# Designing a binder for a gamma-glutamylcyclotransferase family protein from Photobacterium

Target sequence: MELVFVYGTLRRGESNHALLQHAKCLGEAVVSSGYVLHDLGPYPGVIVDKHSQAPLHGEVYQVDSETFAALDRLEEYPTGYDRELVVTPYGAAWLYVYLHSVTHAPVISNGDWCRR

Starting binder sequence: SLLEEFLDLLAREPGTPREMYQRVFDFLRENGPRFSDSQLRKLIRAAAEFLERAAGEDPEAQRRAFAAALRAALQ

This is the structural model for those sequences.
């Protein structure tokens, strides 16, 4: 079992949430620094930025290997997104980071895809 | 198809590469459920890459190349 921090279309009420329909939601979390959330249109992406103090809002799920593989397929890991561990109140969780240019993608300044 | 009609319009309608990118962004946001996640990712990525390298060509040729790049992204 692994923990995954989701910040976009996998969140409750979002278009891809069904991939987590059998996963246990541990709760909401905010990653307080190190990332910038960009609006890519139909979905978001985060970029690593060690100087960012912007919040990143998300939800933490406990996933089995089958579910984790489905998330990797959705995110086109490792070419579309990479993943890295972040500290959350529920433990270390995997976060998908976008690997392509965001130069022209608007920043979601409040860090919350669901309130963008 | 809806996509082909959009790409034909994109190729003909006047605009800068940035305006064309914005039209693609808005189209995919509005029509997201009509596409697979793989298609959405390929299209928006191709649009962004095209915008970053757009330079020096006449505007009509740029518009046609932009539309062609989006078609190719789904092949």
């Amino acid at each position: 079992m692994e923990l995954v921090f989701v910040y976009g279309t996998l969140r409750r009420g979002e278009s891809n949430h069904a991939l987590l329909q059998h996963a246990k939601c541990l709760g909401e979390a905010v990653v307080s620094s190190g990332y910038v959330l960009h609006d890519l249109g139909p979905y978001p992406g985060v970029i690593v930025d060690k100087h960012s103090q912007a919040p990143l809002h998300g939800e933490v799920y406990q996933v089995d290997s089958e579910t984790f593989a489905a998330l990797d397929r959705l995110e086109e890991y490792p070419t579309g997104y990479d993943r890295e561990l972040v500290v959350t109140p529920y433990g270390a969780a995997w976060l998908y980071v976008y690997l392509h240019s965001v130069t022209h993608a608007p920043v979601i300044s409040n860090g919350d895809w669901c309130r963008r | 198809s809806l996509l082909e009609e959009f790409l034909d319009l994109l190729a003909r309608e006047p605009g800068t590469p940035r305006e064309m990118y914005q039209r693609v962004f808005d189209f995919l946001r509005e029509n997201g459920p009509r596409f697979s996640d793989s298609q959405l990712r390929k299209l928006i990525r191709a649009a962004a890459e095209f915008l970053e390298r757009a330079a020096g060509e006449d505007p009509e040729a740029q518009r046609r190349a932009f539309a062609a790049a989006l078609r190719a992204a789904l092949q």

No binding experiment stands behind this account: the structures and the effects on binding alike are computed by models, not measured.

## Arg45Phe

The baseline here is the starting binder, and this mutant carries one substitution, Arg45Phe, in the binder's helix 3. It is predicted to be strongly damaging. In the baseline, Arg45 hydrogen-bonds to the target's His100 and lies against the same residue. With phenylalanine, the model no longer settles on a reliable placement of the binder, so no new contacts can be read. A likely reason is polarity: phenylalanine has no side-chain group that could replace the hydrogen bond. The baseline stays as it was.

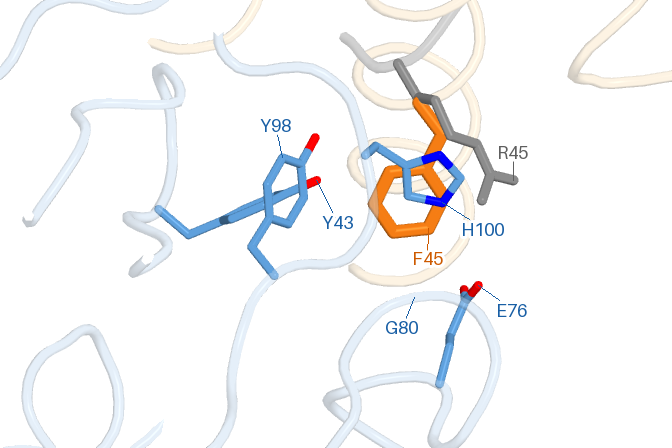
Arg45Phe in close-up, with the old side chain in gray, the new one in orange and target residues including Glu76, Tyr98 and His100 in blue. The close-ups each come from a single predicted structure, whose polar contacts are dashed; the text follows the consensus of the predictions, so the two can differ.

## Arg29Trp + Leu51Phe

This mutant combines Arg29Trp in helix 2 with Leu51Phe in helix 3, and the pair is much less likely to bind, by the model. Arg29 forms a salt bridge with the target's Asp39 and rests against Gly41, though it also sits near the like-charged Arg116. Leu51 covers His104. Neither new side chain has a dependable position. Tryptophan cannot supply the positive charge that faces Asp39, which may contribute, but the two substitutions cannot be separated here. The baseline is kept.

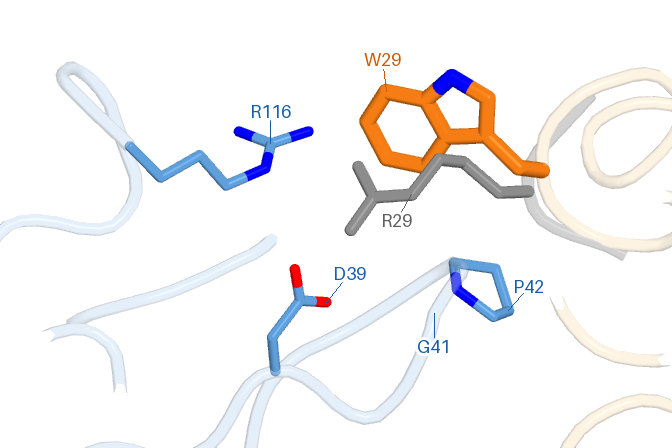
Arg29Trp, with the mutant laid onto the earlier design's pose, near the target's Asp39, Gly41, Pro42 and Arg116.

## Arg29Trp + Ser38Tyr

Here Arg29Trp is paired with Ser38Tyr, at a position in helix 3. Predicted binding is greatly reduced, and the baseline does not change. Arg29 has the same salt bridge to lose, while Ser38 makes only a marginal contact with the target's Glu76. Once more the model gives no trustworthy arrangement. Loss of the charge pair with Asp39 is a plausible factor, yet the bulky tyrosine arrives at the same time, so the blame cannot be assigned to either.

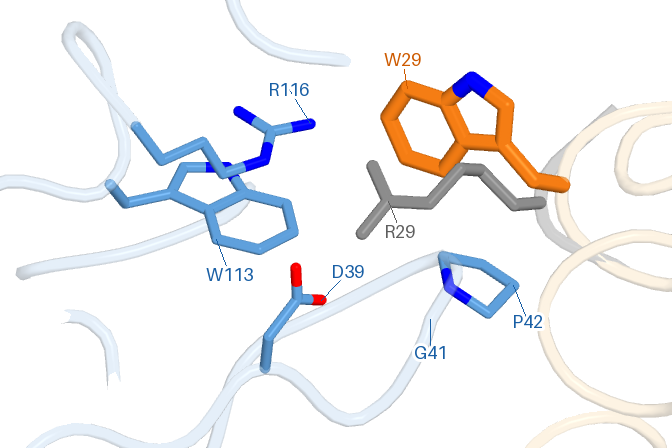
Arg29Trp beside the target's Asp39, Gly41, Pro42, Trp113 and Arg116.

## Leu51Tyr

This mutant changes only Leu51, in helix 3, to tyrosine, and it is predicted to be strongly damaging. Leu51 lies against the target's His104 in the baseline. Tyrosine is larger and carries a hydroxyl group, and the predicted complex loses its definition. The extra bulk may be hard to accommodate where leucine fits, although without a reliable model this remains an inference. Leucine stays in the baseline.

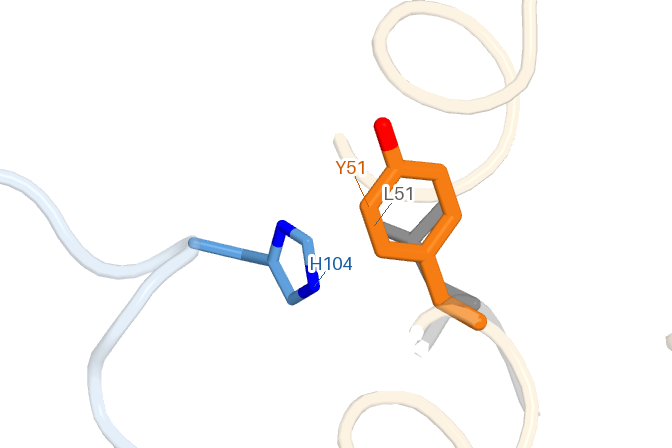
Leu51Tyr and the neighbouring His104 of the target.

## Glu52Val

One residue further along helix 3, Glu52Val is tested alone. By the model, this mutant is far less likely to bind than the baseline, which remains in place. Glu52 hydrogen-bonds to the target's Ser101. Valine's side chain is purely hydrocarbon and cannot make such a bond, which probably matters next to a polar serine. The mutant's own contacts are too uncertain to interpret.

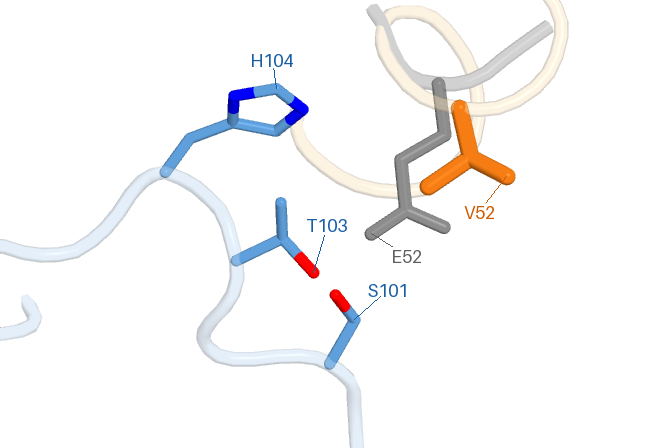
Glu52Val, with the mutant laid onto the earlier design's pose, near the target's Ser101, Thr103 and His104.

## Phe25Pro + Leu28Ala

Both substitutions lie in helix 2: Phe25Pro and Leu28Ala. Together they are predicted to be tolerated, with binding about level with the baseline, which is retained. Phe25 covers the target's Asp39, Leu40, Gly41 and Pro106; Pro25 has only glancing contact with Leu40, Gly41 and Pro42. Ala28 still touches Pro42, as Leu28 does.

Elsewhere, the binder's Arg18 gains a side-chain hydrogen bond to the backbone of His104. Against that, Asp37 and Arg41 lose contacts with Leu74, and Leu51 loses His104. More contacts disappear than appear, so the contacts alone do not explain the even result.

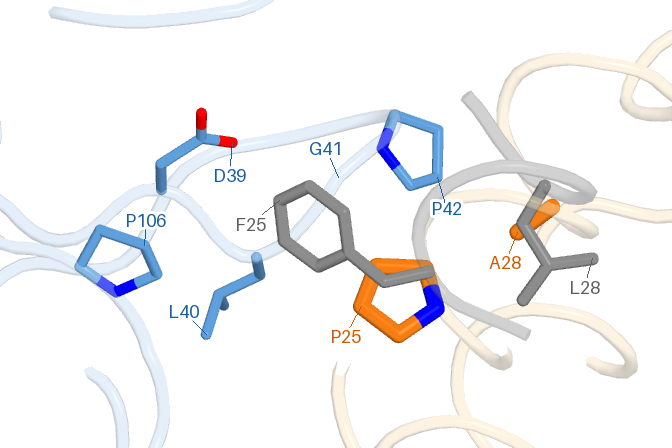
Phe25Pro and Leu28Ala near the target's Asp39, Leu40, Gly41, Pro42 and Pro106.

## Phe25Arg

Position 25 in helix 2 now receives arginine in a single substitution. Phe25Arg is predicted to be advantageous, and this mutant becomes the new baseline. Phe25 offers only packing, against Asp39, Leu40, Gly41 and Pro106. Arg25 keeps contact with Asp39, Leu40 and Pro106 while adding a salt bridge with Asp39 and a side-chain hydrogen bond to that residue's backbone. The binder's Ile44 also gains contact with Leu40 and Pro42. The likely benefit is charge: a positive side chain suits the acidic Asp39 better than a neutral ring.

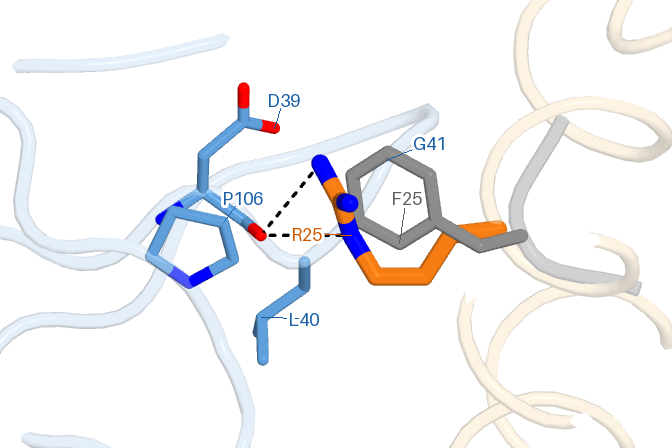
Phe25Arg and the target's Asp39, Leu40, Gly41 and Pro106.

## Ile44Met + Arg45Glu + Leu51Met

Three helix 3 positions change here: Ile44Met, Arg45Glu and Leu51Met. Predicted binding is reduced, and the baseline with Arg25 stays.

In that baseline, Arg45 forms a salt bridge with the target's Glu76 as well as a hydrogen bond to His100. Glu45 still rests against His100 but loses both interactions and places a negative charge near Glu76. Met44 keeps Pro42 and Tyr43 but gives up Leu40, while Met51 retains His104. The charge reversal at position 45 is a reasonable suspect, though the combined test does not prove it.

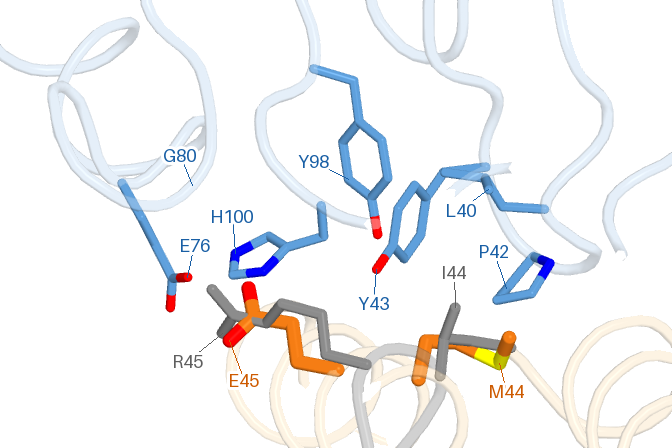
Arg45Glu and Ile44Met near target residues including Leu40, Pro42, Tyr43, Glu76 and His100.

## Arg41Val + Arg45Gln

This mutant replaces two helix 3 arginines, through Arg41Val and Arg45Gln. It is predicted to be strongly damaging, so the baseline holds. Arg41 lies against the target's Tyr43, forms a salt bridge with Glu75 and hydrogen-bonds through its side chain to the backbone of Leu74. Arg45 pairs with Glu76 and hydrogen-bonds to His100. Both replacements are uncharged, so neither salt bridge can be kept. That probably hurts on this acidic patch, but the share owed to each position is unknown.

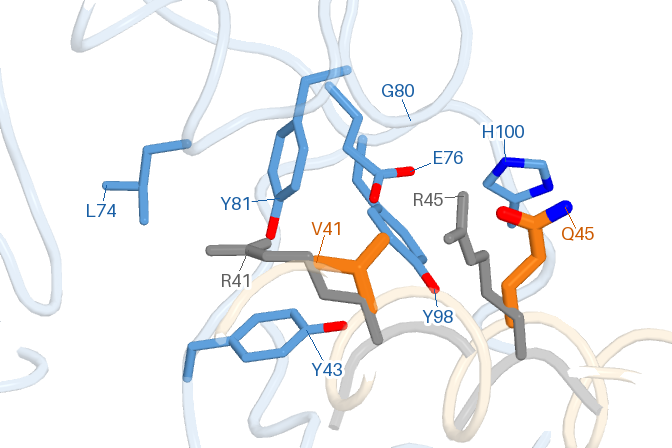
Arg41Val and Arg45Gln near target residues including Tyr43, Leu74, Glu76 and His100.

## Arg41Trp

Position 41 is now tested by itself, with Arg41Trp. The model predicts a large loss of binding, and the baseline is unchanged. The arginine's contact with Tyr43, its salt bridge with Glu75 and its hydrogen bond to the backbone of Leu74 are all at stake. Tryptophan could in principle stack on a tyrosine, but it has no positive charge for Glu75, which may be why it fails as a substitute. The mutant has no well-defined predicted contacts.

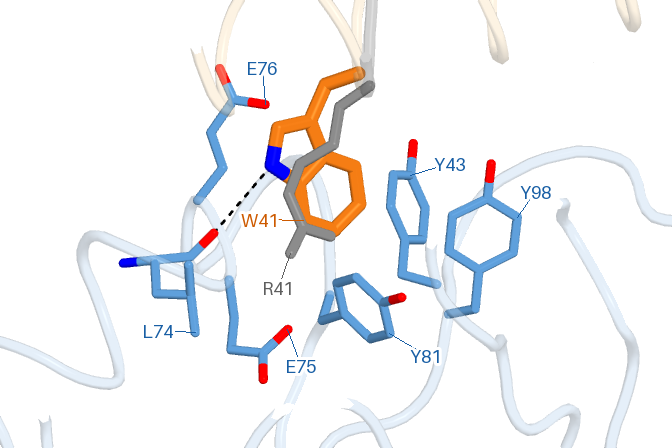
Arg41Trp near target residues including Tyr43, Leu74, Glu75 and Glu76.

## Arg25Ile

The baseline's arginine at position 25 is replaced here by isoleucine. Arg25Ile is predicted to be damaging, a plain loss rather than a collapse, and Arg25 is kept. The salt bridge with the target's Asp39 and the hydrogen bond to its backbone both go. Ile25 only grazes Leu40 and Gly41. An uncharged side chain cannot pair with Asp39, which fits the result and agrees with arginine being preferred over phenylalanine at this position.

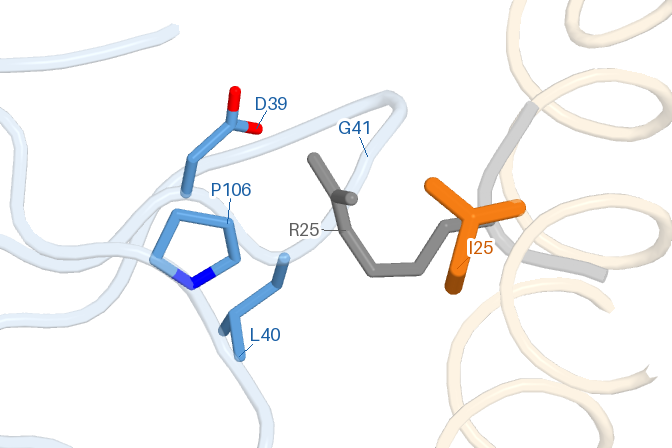
Arg25Ile and the target's Asp39, Leu40, Gly41 and Pro106.

## Asp37Thr + Arg41Trp

Arg41Trp returns, joined by Asp37Thr near the start of helix 3. This mutant is much less likely to bind, by the model, and the baseline stands. Asp37 rests against the target's Leu74, while Arg41 makes its contacts with Tyr43, Leu74 and Glu75. No dependable contacts are modelled for either replacement. Since Arg41Trp alone is predicted to be just as strongly damaging, loss of the arginine's charge may be enough to account for this outcome; the effect of Asp37Thr stays hidden.

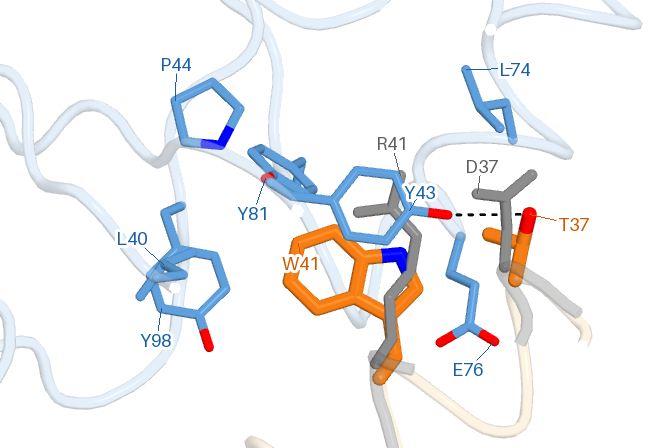
Arg41Trp and Asp37Thr near target residues including Leu40, Tyr43, Leu74 and Glu76.

## Asp37Asn

Asp37Asn tests position 37 alone. Predicted binding is essentially unchanged, and the baseline keeps its aspartate. Asn37 stays against the target's Leu74 and adds a hydrogen bond to Asn16. The two side chains are similar in size and both are polar, so an easy exchange is plausible. The additional hydrogen bond does not translate into a predicted gain.

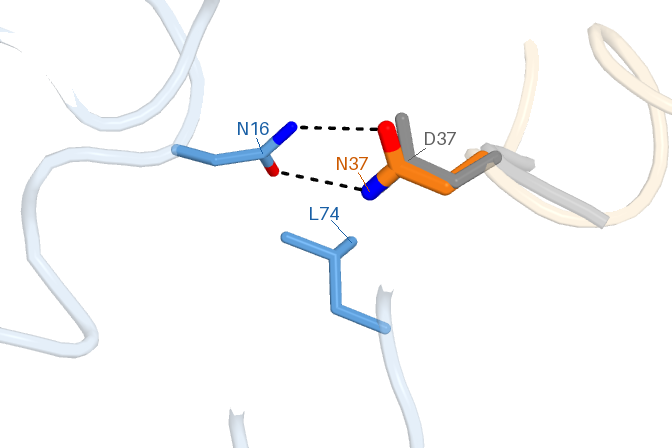
Asp37Asn near the target's Asn16 and Leu74.

## Leu28Trp

In helix 2, Leu28Trp puts the largest natural side chain where the binder's leucine meets the target's Pro42. The mutant is predicted to be strongly damaging, and the baseline is retained. Tryptophan and proline can be good neighbours in general, but here the model finds no convincing placement. Size is the likely problem, since the much smaller alanine was tolerated at this position alongside Phe25Pro.

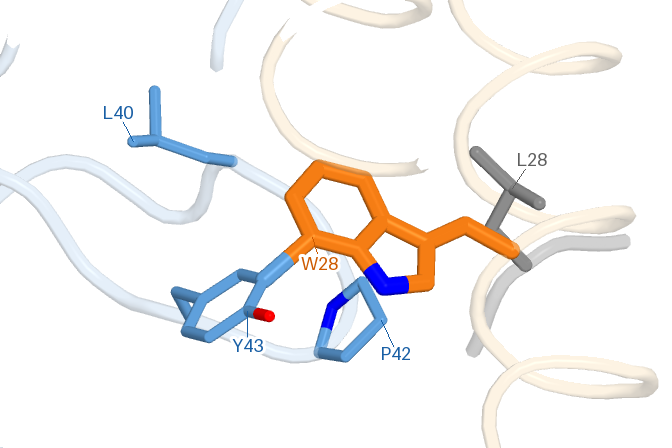
Leu28Trp near the target's Leu40, Pro42 and Tyr43.

## Ala48Lys

Ala48 sits in helix 3 and has only a slight contact with the target's Ser101. Ala48Lys is far less likely to bind, by the model, so alanine remains in the baseline. The substitution swaps a small side chain for a long, charged one. There may simply be no room for it beside the target, but the mutant's uncertain structure leaves that unconfirmed.

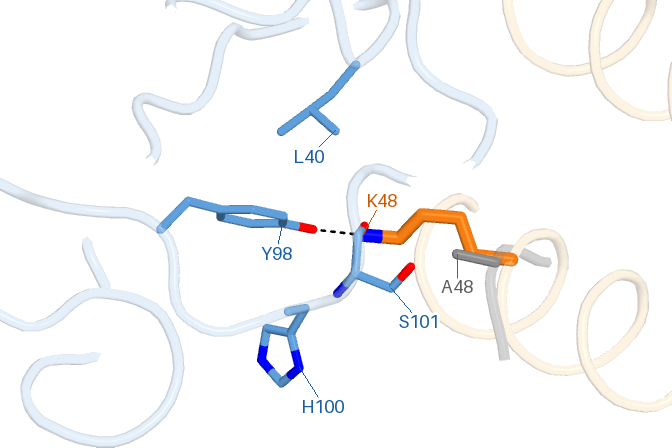
Ala48Lys near the target's Leu40, Tyr98, His100 and Ser101.

## Leu28Gly + Arg34Gly

Two glycines enter together, through Leu28Gly and Arg34Gly, both in helix 2. Predicted binding is improved, and this mutant becomes the baseline. Leu28 rests against the target's Pro42, whereas Gly28 just reaches it. Position 34 has no lasting target contact before or after.

Around them, the binder's Tyr21 gains contact with Ala105 and Arg25 with Gly41, while Ile44 loses Leu40. These small shifts do not clearly explain the gain. The small residue at position 28 is at least compatible with it, but neither substitution can claim the credit.

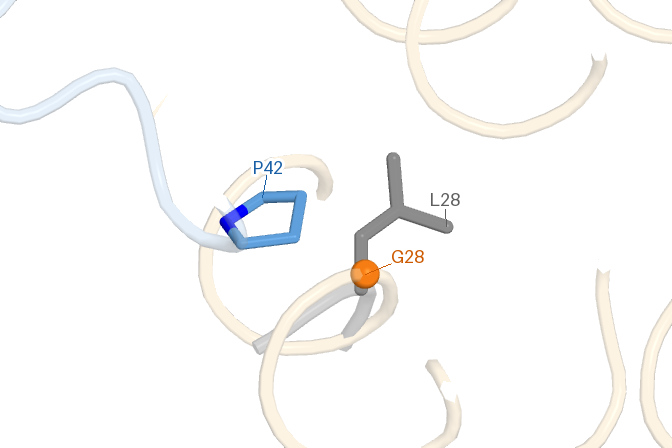
Leu28Gly near the target's Pro42.

## Leu3Phe

Leu3Phe lies in helix 1, away from the target. It is predicted to be advantageous and is carried forward as the new baseline. Neither leucine nor phenylalanine makes a stable contact with the target. Meanwhile, the binder's Arg29 loses its salt bridge with Asp39 and its contact with Gly41. The listed interface therefore gets poorer while the prediction improves, and the contacts offer no explanation.

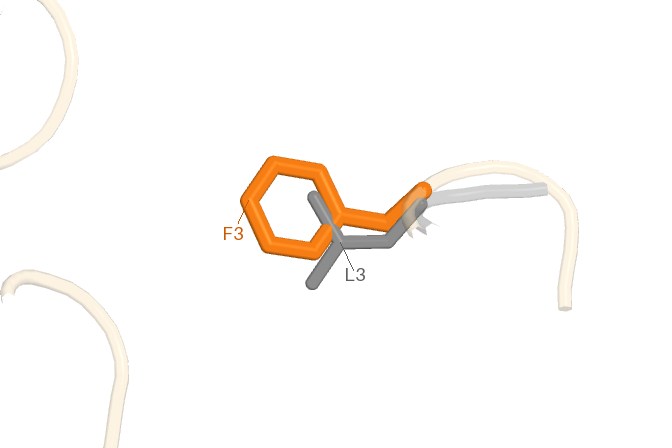
Leu3Phe in the binder's helix 1, with no target residue close enough to be drawn.

## Arg18Glu + Asp37Asn + Ala55Thr

This mutant joins Arg18Glu in helix 2, Asp37Asn in helix 3 and Ala55Thr in a loop. It is more likely to bind, by the model, and replaces the baseline.

Arg18 only brushes the target's Thr103 and His104, whereas Glu18 hydrogen-bonds to His104 and lies against it. Asn37 keeps the aspartate's contacts with Asn16 and Leu74, and position 55 does not touch the target. The binder's Gln22 gains a side-chain hydrogen bond to the backbone of His104, Arg29 regains Gly41 and Ile44 regains Leu40. Some other packing is lost, by Tyr21, Arg25 and Glu52. An acidic side chain is a plausible partner for histidine, so Arg18Glu may help, but the three changes were not separated.

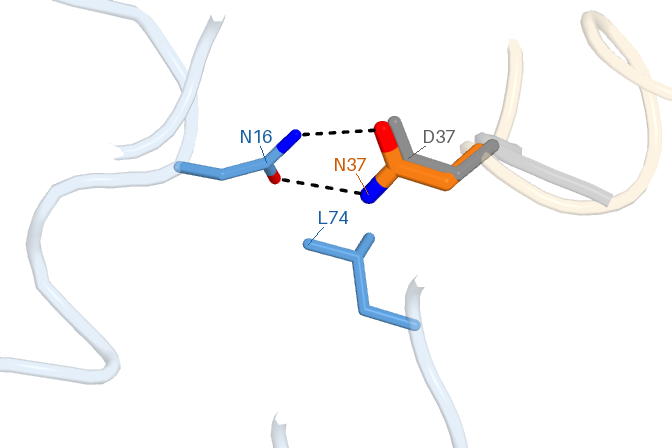
Asp37Asn near the target's Asn16 and Leu74.

## The best design

The mutant just described is the overall best, and its predicted binding is far better than that of the starting design. It carries Leu3Phe, Arg18Glu, Phe25Arg, Leu28Gly, Arg34Gly, Asp37Asn and Ala55Thr.

Best binder sequence: SLFEEFLDLLAREPGTPEEMYQRVRDFGRENGPGFSNSQLRKLIRAAAEFLERATGEDPEAQRRAFAAALRAALQ

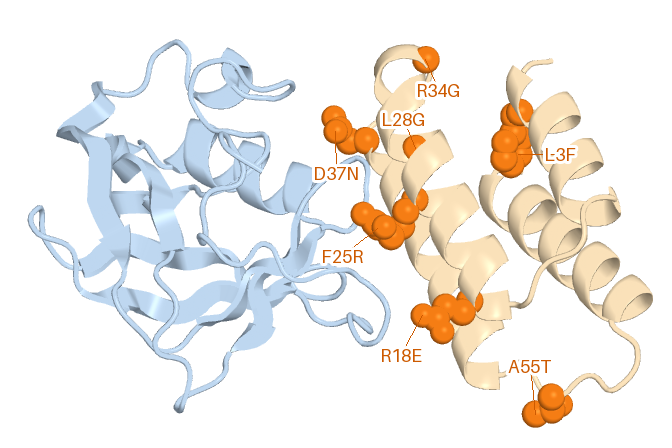
The whole complex, with the target in pale blue, the binder in pale orange and the side chains that differ from the start shown as orange spheres.

## What this target wants from a binder

The predictions favor positive charge opposite the target's acidic residues. Arginine at position 25 faces Asp39 and is preferred over both phenylalanine and isoleucine. Arginine at 41 serves Glu75, Leu74 and Tyr43, and tryptophan is a poor replacement. Arginine at 45 answers Glu76 and His100; phenylalanine alone is strongly damaging there, while glutamate and glutamine did badly only in combinations. Arg29 is less certain, because its replacement by tryptophan always came with another change.

Near the target's His104 and Ser101, the predictions favor leucine at 51, with tyrosine to be avoided, and a hydrogen-bonding glutamate rather than valine at 52. Glutamate at 18 looks promising beside His104, though it was tested only in company. At 37, aspartate and asparagine appear interchangeable.

Ile44 covers Leu40, Pro42 and Tyr43 and is a sensible residue to keep, although it was varied only within a group. Position 28, facing Pro42, calls for restraint: tryptophan is strongly damaging, while alanine and glycine appear in mutants that hold level or improve. Position 48 should stay small, since lysine is strongly damaging.

The broad advice is to match charge with charge, keep bulky side chains out of tight places, and remember that contacts are not the whole story. Leu3Phe is predicted to help without touching the target at all.